# Side-chain recognition between a minibinder and a mycobacterial ANTAR domain protein

The target was an ANTAR domain-containing protein from Mycobacteriaceae: MAFGRPSALTRGSYRDGRRTLCAAEGVLAALQHCSLDDAFLDIIGTARRHNVAPLRLATALVSRVQGDPDQESDEAVTIAIDEAWGPLLTNSTQRAAAEARS

The starting design was an 81-residue minibinder: SPEETYAAFVKFMEKYIALYLAADEEGQKKVAKDFFFAFMRLADGMSPEVVRKIVQEQIEKYKGNPKALKLLKEVELLIIP

Predicted complex (target, then binder):
Amino acid sequence: MAFGRPSALTRGSYRDGRRTLCAAEGVLAALQHCSLDDAFLDIIGTARRHNVAPLRLATALVSRVQGDPDQESDEAVTIAIDEAWGPLLTNSTQRAAAEARS
Amino acid sequence: SPEETYAAFVKFMEKYIALYLAADEEGQKKVAKDFFFAFMRLADGMSPEVVRKIVQEQIEKYKGNPKALKLLKEVELLIIP
Repeated sequence: MAFGRPSALTRGSYRDGRRTLCAAEGVLAALQHCSLDDAFLDIIGTARRHNVAPLRLATALVSRVQGDPDQESDEAVTIAIDEAWGPLLTNSTQRAAAEARS
Repeated sequence: SPEETYAAFVKFMEKYIALYLAADEEGQKKVAKDFFFAFMRLADGMSPEVVRKIVQEQIEKYKGNPKALKLLKEVELLIIP
């Protein structure tokens, strides 16, 4: 069956969730050089391993990349991001700092 | 009616599980993603208790099929607030 098209303005959890997951997919695809579908499944698999809500995980990842480190209140979500993607995120920051020293 | 809504959601899940199991590895990625988004949309208008019950029934039904079970365990996470 064909996929439903959203026809209403932003309401409820569905549209917010879709936007959030798409943003997180883009972040991971850019950082890991993988497909959008692989990035989506990475988010779901990480959520499963850590037993956290995928939408909270996606929101926290996007917030982390935007430089907003005080937004996440769930430690399990923070641990999941650090375990799954921490080195990837830290390496980007450390390269910028090393360049500034020259 | 509640009975018709319940049956329709069960049929929706079984349709996507069948599509997932029939697809090759590339197709499974796309079917899983489509399933998760459709699940969120349809579940948004339903009682969380009813959705959990249906998902648990599907998990029990497919417990002998590792691929289907993995998909169902992942979609179950979408119920977590």

The site was largely helical, with nonpolar target residues (Y14, L21, F40, L41, I44, P54) among charged ones (R18, E25, D37, D38, R48). Binder helix 2 presented K29, K30 and K33 to the acidic groups and F36, F37 and M40 to the nonpolar surface. Helix 4 added E74, L77 and L78.

All structures and binding outcomes here are computer predictions, not measurements. Each variant was made from, and compared with, the best design so far, called the baseline.

## 1. L77F and L78M

The variant carrying L77F and L78M in helix 4 ranked worse. L77 had rested against target A47, R48 and P54, whereas F77 kept only P54. Position 78 lost its contact with target P54, and the binder shifted. The rigid ring may have fitted poorly, although the mutations were not separated here.

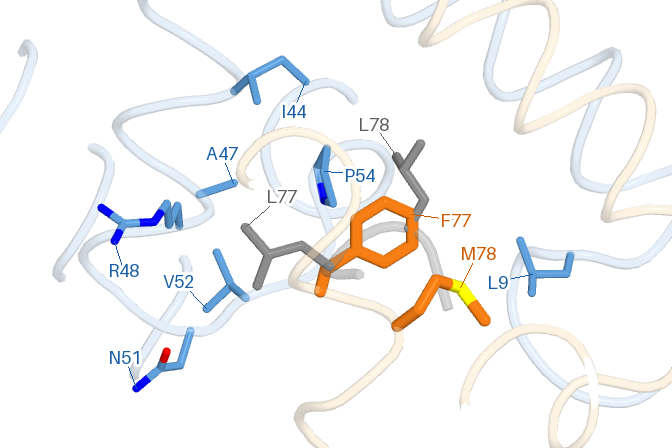
L77F and L78M near target A47, R48 and P54, with old side chains gray, new ones orange and target residues blue. Throughout, dashed lines are the polar contacts of just the one model drawn; a bond that most other predictions lack is treated as absent in the text.

## 2. F37Y and M46E

F37Y in helix 2, with M46E in a loop, was favored by the calculation and became the baseline. In a shifted pose, Y37 kept the contacts with target R18 and F40, added L21 and C22, and hydrogen-bonded to target E25. Position 46 made no lasting contact before or after, so the likelier contributor was tyrosine, whose hydroxyl suits a carboxylate beside a nonpolar patch.

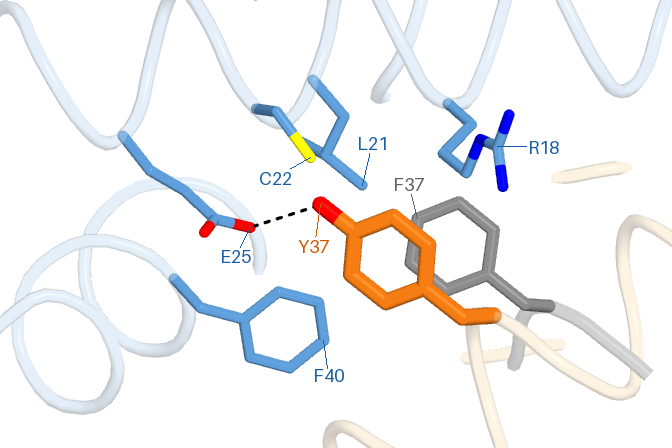
F37Y among target R18, L21, C22, E25 and F40.

## 3. K30A and I80R

Combining K30A in helix 2 with I80R near the C-terminus was inferior by the score. Position 30 only grazed target D37 in either form, while R80 turned a marginal contact with target N51 into a hydrogen bond. These contacts did not explain the decline.

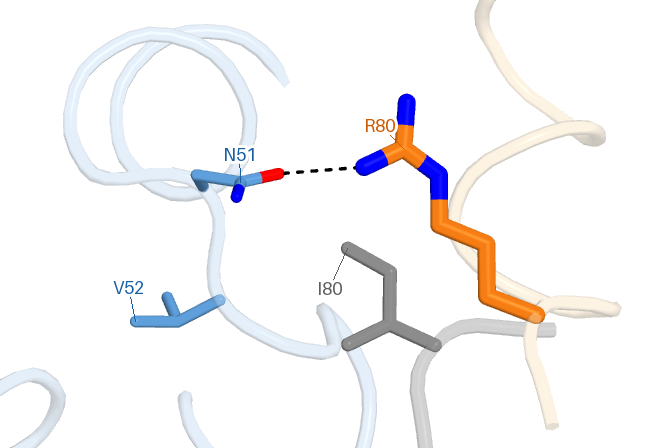
I80R beside target N51 and V52.

## 4. S47L

The loop mutation S47L was predicted to bind worse. Neither side chain held a target contact. Elsewhere, binder F36 lost target L21 and P54 while binder L78 gained P54, suggesting an indirect effect.

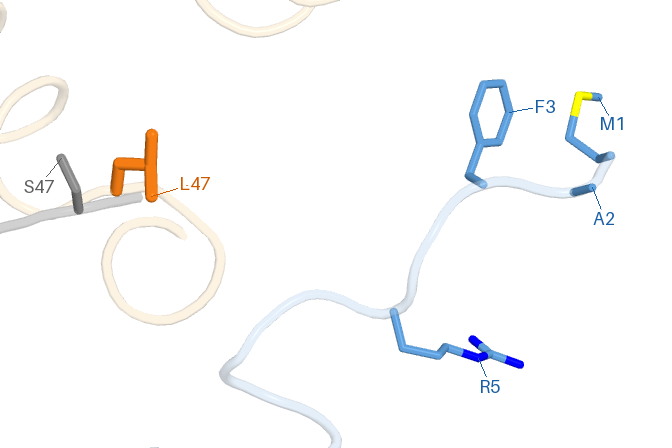
S47L with target M1, A2, F3 and R5.

## 5. S47V

S47V, at the same loop position, also ranked worse. Valine likewise stayed off the target, while binder R41 lost target Y14 and binder M40 gained target R18. Small, polar serine may have suited this loop better than either hydrophobic replacement.

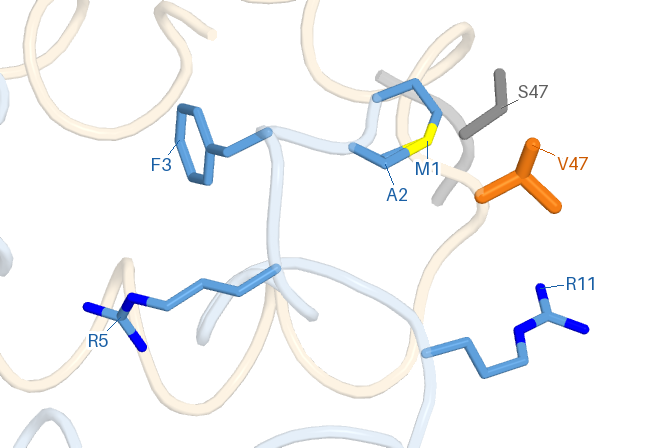
S47V with target M1, F3, R5 and R11.

## 6. D44E

D44E in helix 2 was superior by the score and was carried forward. Aspartate had hydrogen-bonded to target S13 and touched Y14. Glutamate lay against target R11 and G12 and bonded to the backbone of G12, S13 and Y14, while binder G45, P48 and V51 picked up target L9. In this pose, the extra methylene probably brought the carboxylate within reach of the backbone.

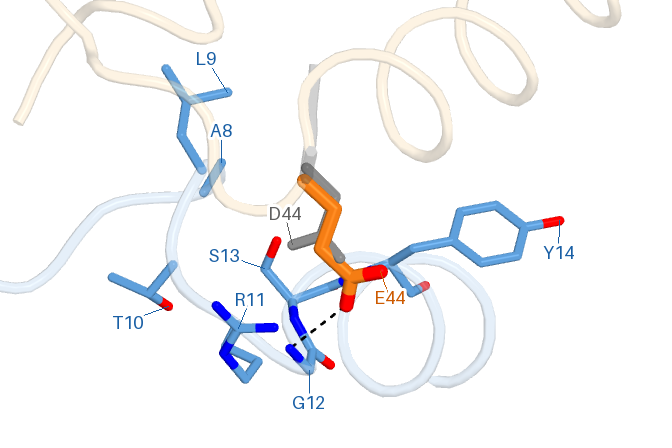
D44E beside target L9, R11, G12, S13 and Y14.

## 7. A43R

The calculation disfavored A43R in helix 2. Alanine had brushed target L9, but arginine found no stable partner. The binder shifted, F36 lost target L21 and P54, and Y37 lost a hydrogen bond to the target C22 backbone. Despite new contacts elsewhere, the long, charged side chain seemed hard to accommodate.

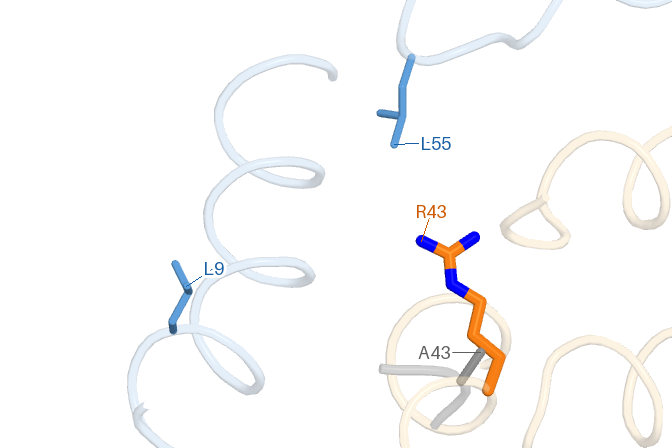
A43R near target L9 and L55.

## 8. K33A and E44H

With K33A and E44H in helix 2, the design ranked far worse. K33 had formed salt bridges with target E25 and D37, and E44 had bonded to the target backbone from G12 to Y14. The variant could not be placed reliably. Removing both polar anchors was a plausible cause, but their shares were unknown.

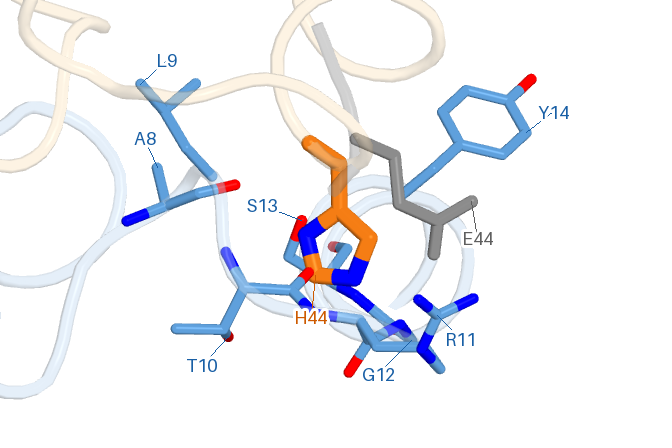
E44H, with the variant laid onto the baseline pose, near target G12, S13 and Y14.

## 9. K29Y and F36M

The helix 2 pair K29Y and F36M was predicted to bind far worse. Y29 still touched target L41 but could not replace the salt bridge to D38. M36 retained target F40 and I44 but lost L21 and P54 as the pose moved. The missing charge, the missing ring at 36, or both could have been responsible.

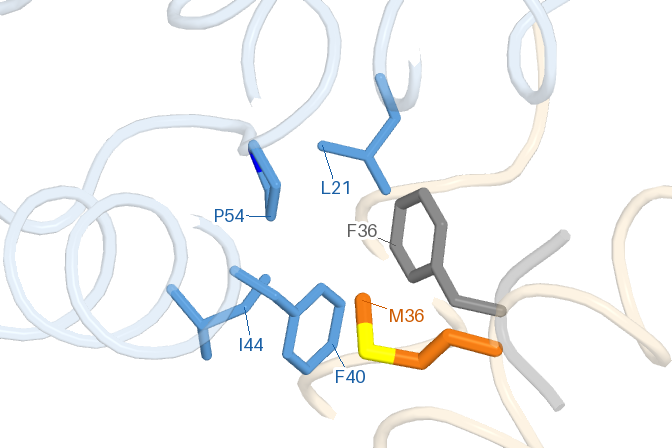
F36M among target L21, F40, I44 and P54.

## 10. A32Q and K33R

A32Q and K33R, neighbors in helix 2, ranked better and entered the baseline. Q32 lay against target F40 and L41, which alanine had scarcely reached. R33 kept the salt bridge to target E25 and added contact with L36, while still touching D37 without bridging to it. The pose shifted, and binder M40 gained target Y14 and R18. Fuller packing probably helped, though neither mutation could be credited alone.

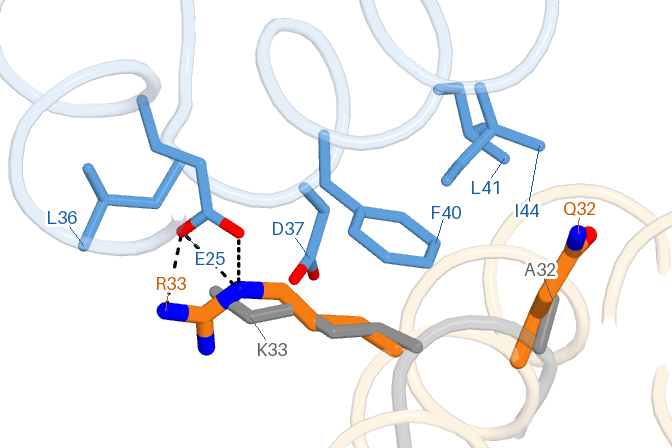
A32Q and K33R facing target E25, L36, D37, F40 and L41.

## 11. Q32K

Q32K ranked about the same and was not kept. Lysine covered target F40 and L41 as glutamine had, suggesting that the aliphatic stem mattered more than the terminal group.

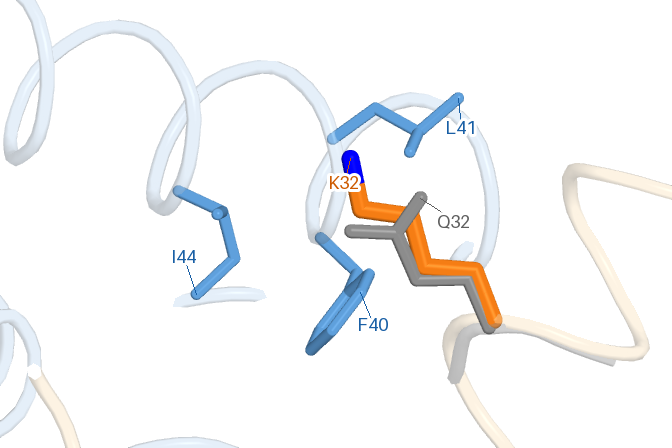
Q32K beside target F40, L41 and I44.

## 12. Y37W and L77E

Y37W with L77E was strongly disfavored by the calculation. Y37 had hydrogen-bonded to target E25 and the C22 backbone, and L77 had leaned on target R48 and P54. No dependable pose emerged for the variant. Tryptophan is bulkier and lacks the hydroxyl, while glutamate brings charge to a packing position, so either could have been disruptive.

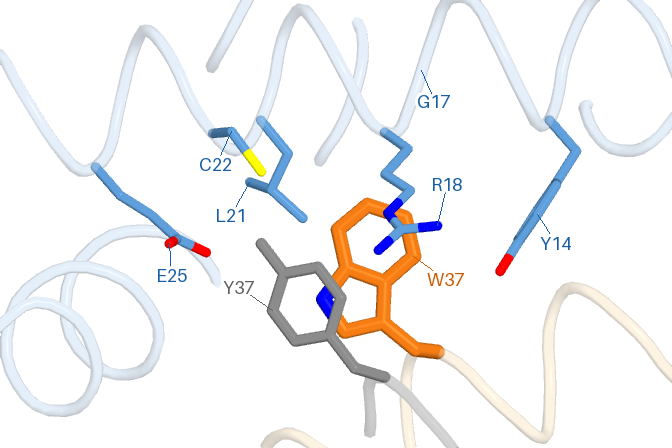
Y37W with target R18, L21, C22 and E25.

## 13. F36Y and E44M

F36Y plus E44M was far inferior by the score. In a shifted pose, Y36 kept target F40 and I44 and added L21. E44, which in this baseline paired with target R15 and R18, gave way to a methionine touching target T10, R11 and Y14. The lost salt bridges may have been costly, as may a hydroxyl on the nonpolar patch.

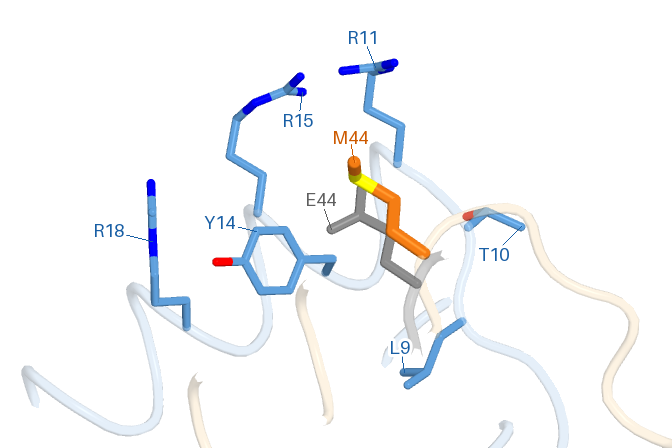
E44M near target T10, R11, Y14, R15 and R18.

## 14. R41I

R41I in helix 2 ranked far worse. Arginine had lain against target R18, whereas isoleucine touched target Y14, G17, R18, L21 and L55 in a different pose. The new hydrophobic group may have drawn the binder into a poorer overall arrangement, despite its broader local contact.

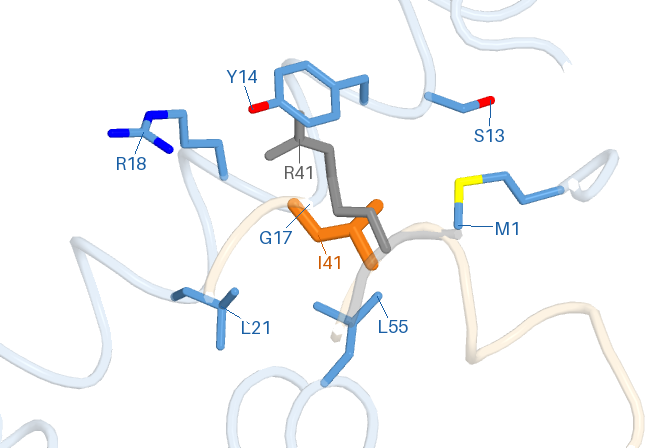
R41I, with the old binder laid onto the new pose, near target Y14, G17, R18, L21 and L55.

## 15. E74D and L77T

E74D and L77T in helix 4 left the ranking essentially unchanged, and the baseline stood. Although the pose moved, D74 preserved the contact with target I44 and the salt bridge to R48, and T77 still met target R48 and P54. Shorter side chains apparently sufficed.

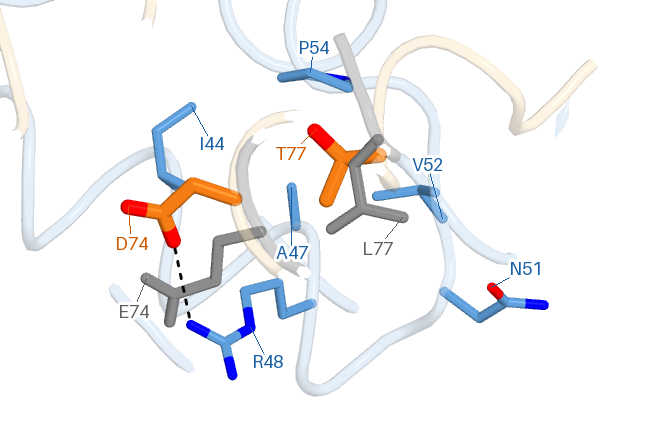
E74D and L77T facing target I44, R48 and P54.

## 16. L78M

L78M alone was predicted to bind about as well as the baseline and was not retained. Methionine reproduced leucine's contacts with target P54 and L55. This pointed toward L77F as the liability in variant 1, although the baseline had since changed.

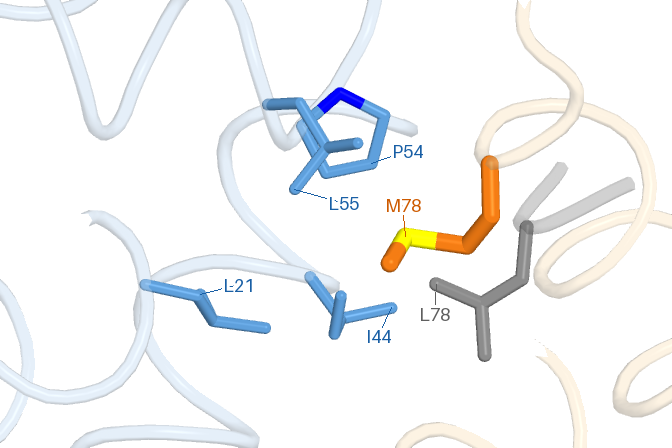
L78M near target L21, I44, P54 and L55.

## 17. V10K and E44D

V10K in helix 1, together with E44D, ranked about level with the baseline, which was kept. Position 10 stayed outside the interface. D44 still touched target Y14 but lacked the salt bridges to R15 and R18. Unless V10K compensated, those bridges were dispensable, and glutamate's earlier advantage depended on its context.

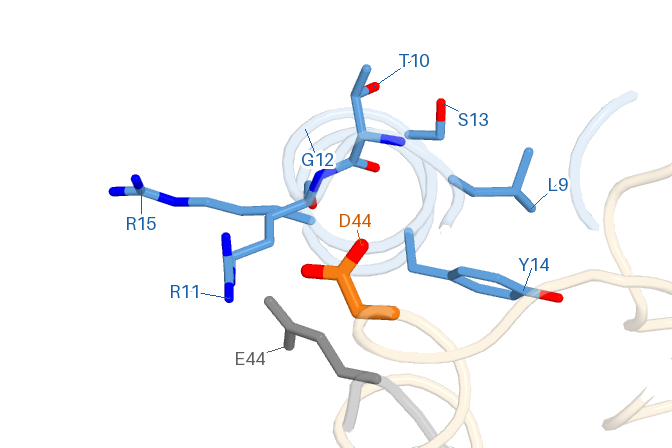
E44D beside target G12, S13, Y14 and R15.

## 18. Q32G

The calculation disfavored Q32G. Glutamine had covered target F40 and L41, but glycine only skimmed F40. The pose shifted, and binder E74 lost its salt bridge to target R48. Reduced packing and glycine's low helix propensity were both plausible causes.

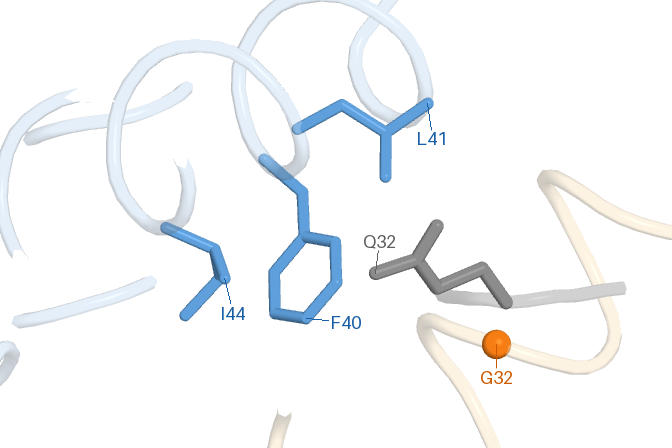
Q32G opposite target F40, L41 and I44.

## 19. M13F and E74A

M13F in helix 1 with E74A in helix 4 ranked worse. Position 13 had no persistent target contact in either form. A74 hardly reached target I44 and R48, giving up glutamate's packing and salt bridge. That loss was the likelier cause, though an internal effect of M13F remained possible.

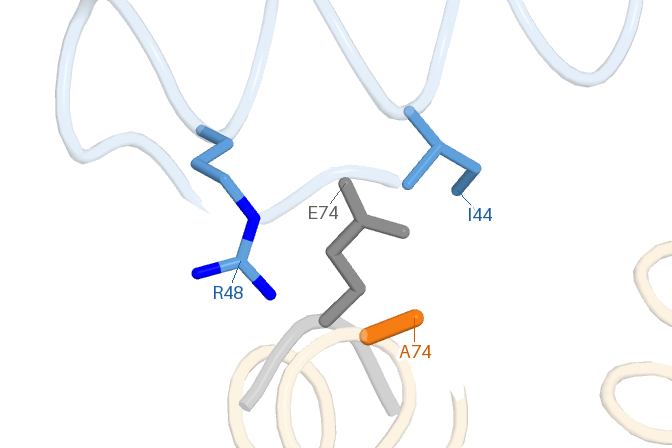
E74A beside target I44 and R48.

## The resulting design

Variant 10, carrying A32Q, K33R, F37Y, D44E and M46E, was the best overall and ranked far better than the start: SPEETYAAFVKFMEKYIALYLAADEEGQKKVQRDFFYAFMRLAEGESPEVVRKIVQEQIEKYKGNPKALKLLKEVELLIIP

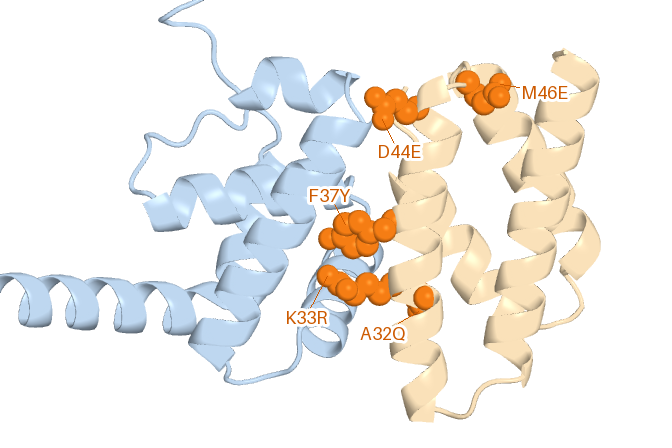
The final complex, with the target pale blue, the binder pale orange and side chains that differ from the start as orange spheres.

## What this target wants from a binder

The predictions favored a helix 2 that combined nonpolar packing with matched polar groups. At its center, binder F36 lay on target F40 and I44, and binder Y37 offered a ring to target R18 and L21 and a hydroxyl to E25. Basic side chains at binder 29 and 33 met target D38 and E25, respectively. A long stem at binder 32, glutamine or lysine, covered target F40 and L41. Binder 44 did best as an acid near target Y14, with glutamate ahead in only one setting.

Helix 4 tolerated more modest changes: either acid at 74 opposite target R48, leucine or threonine at 77, and leucine or methionine at 78 against target P54 and L55.

The predictions disfavored glycine at binder 32, isoleucine at 41, arginine at 43, and leucine or valine at 47. Every double mutation that removed a charge at 29, 33, 44 or 74, or replaced F36 or Y37, also ranked lower, though individual contributions were unresolved. Added contacts alone did not ensure better predicted binding.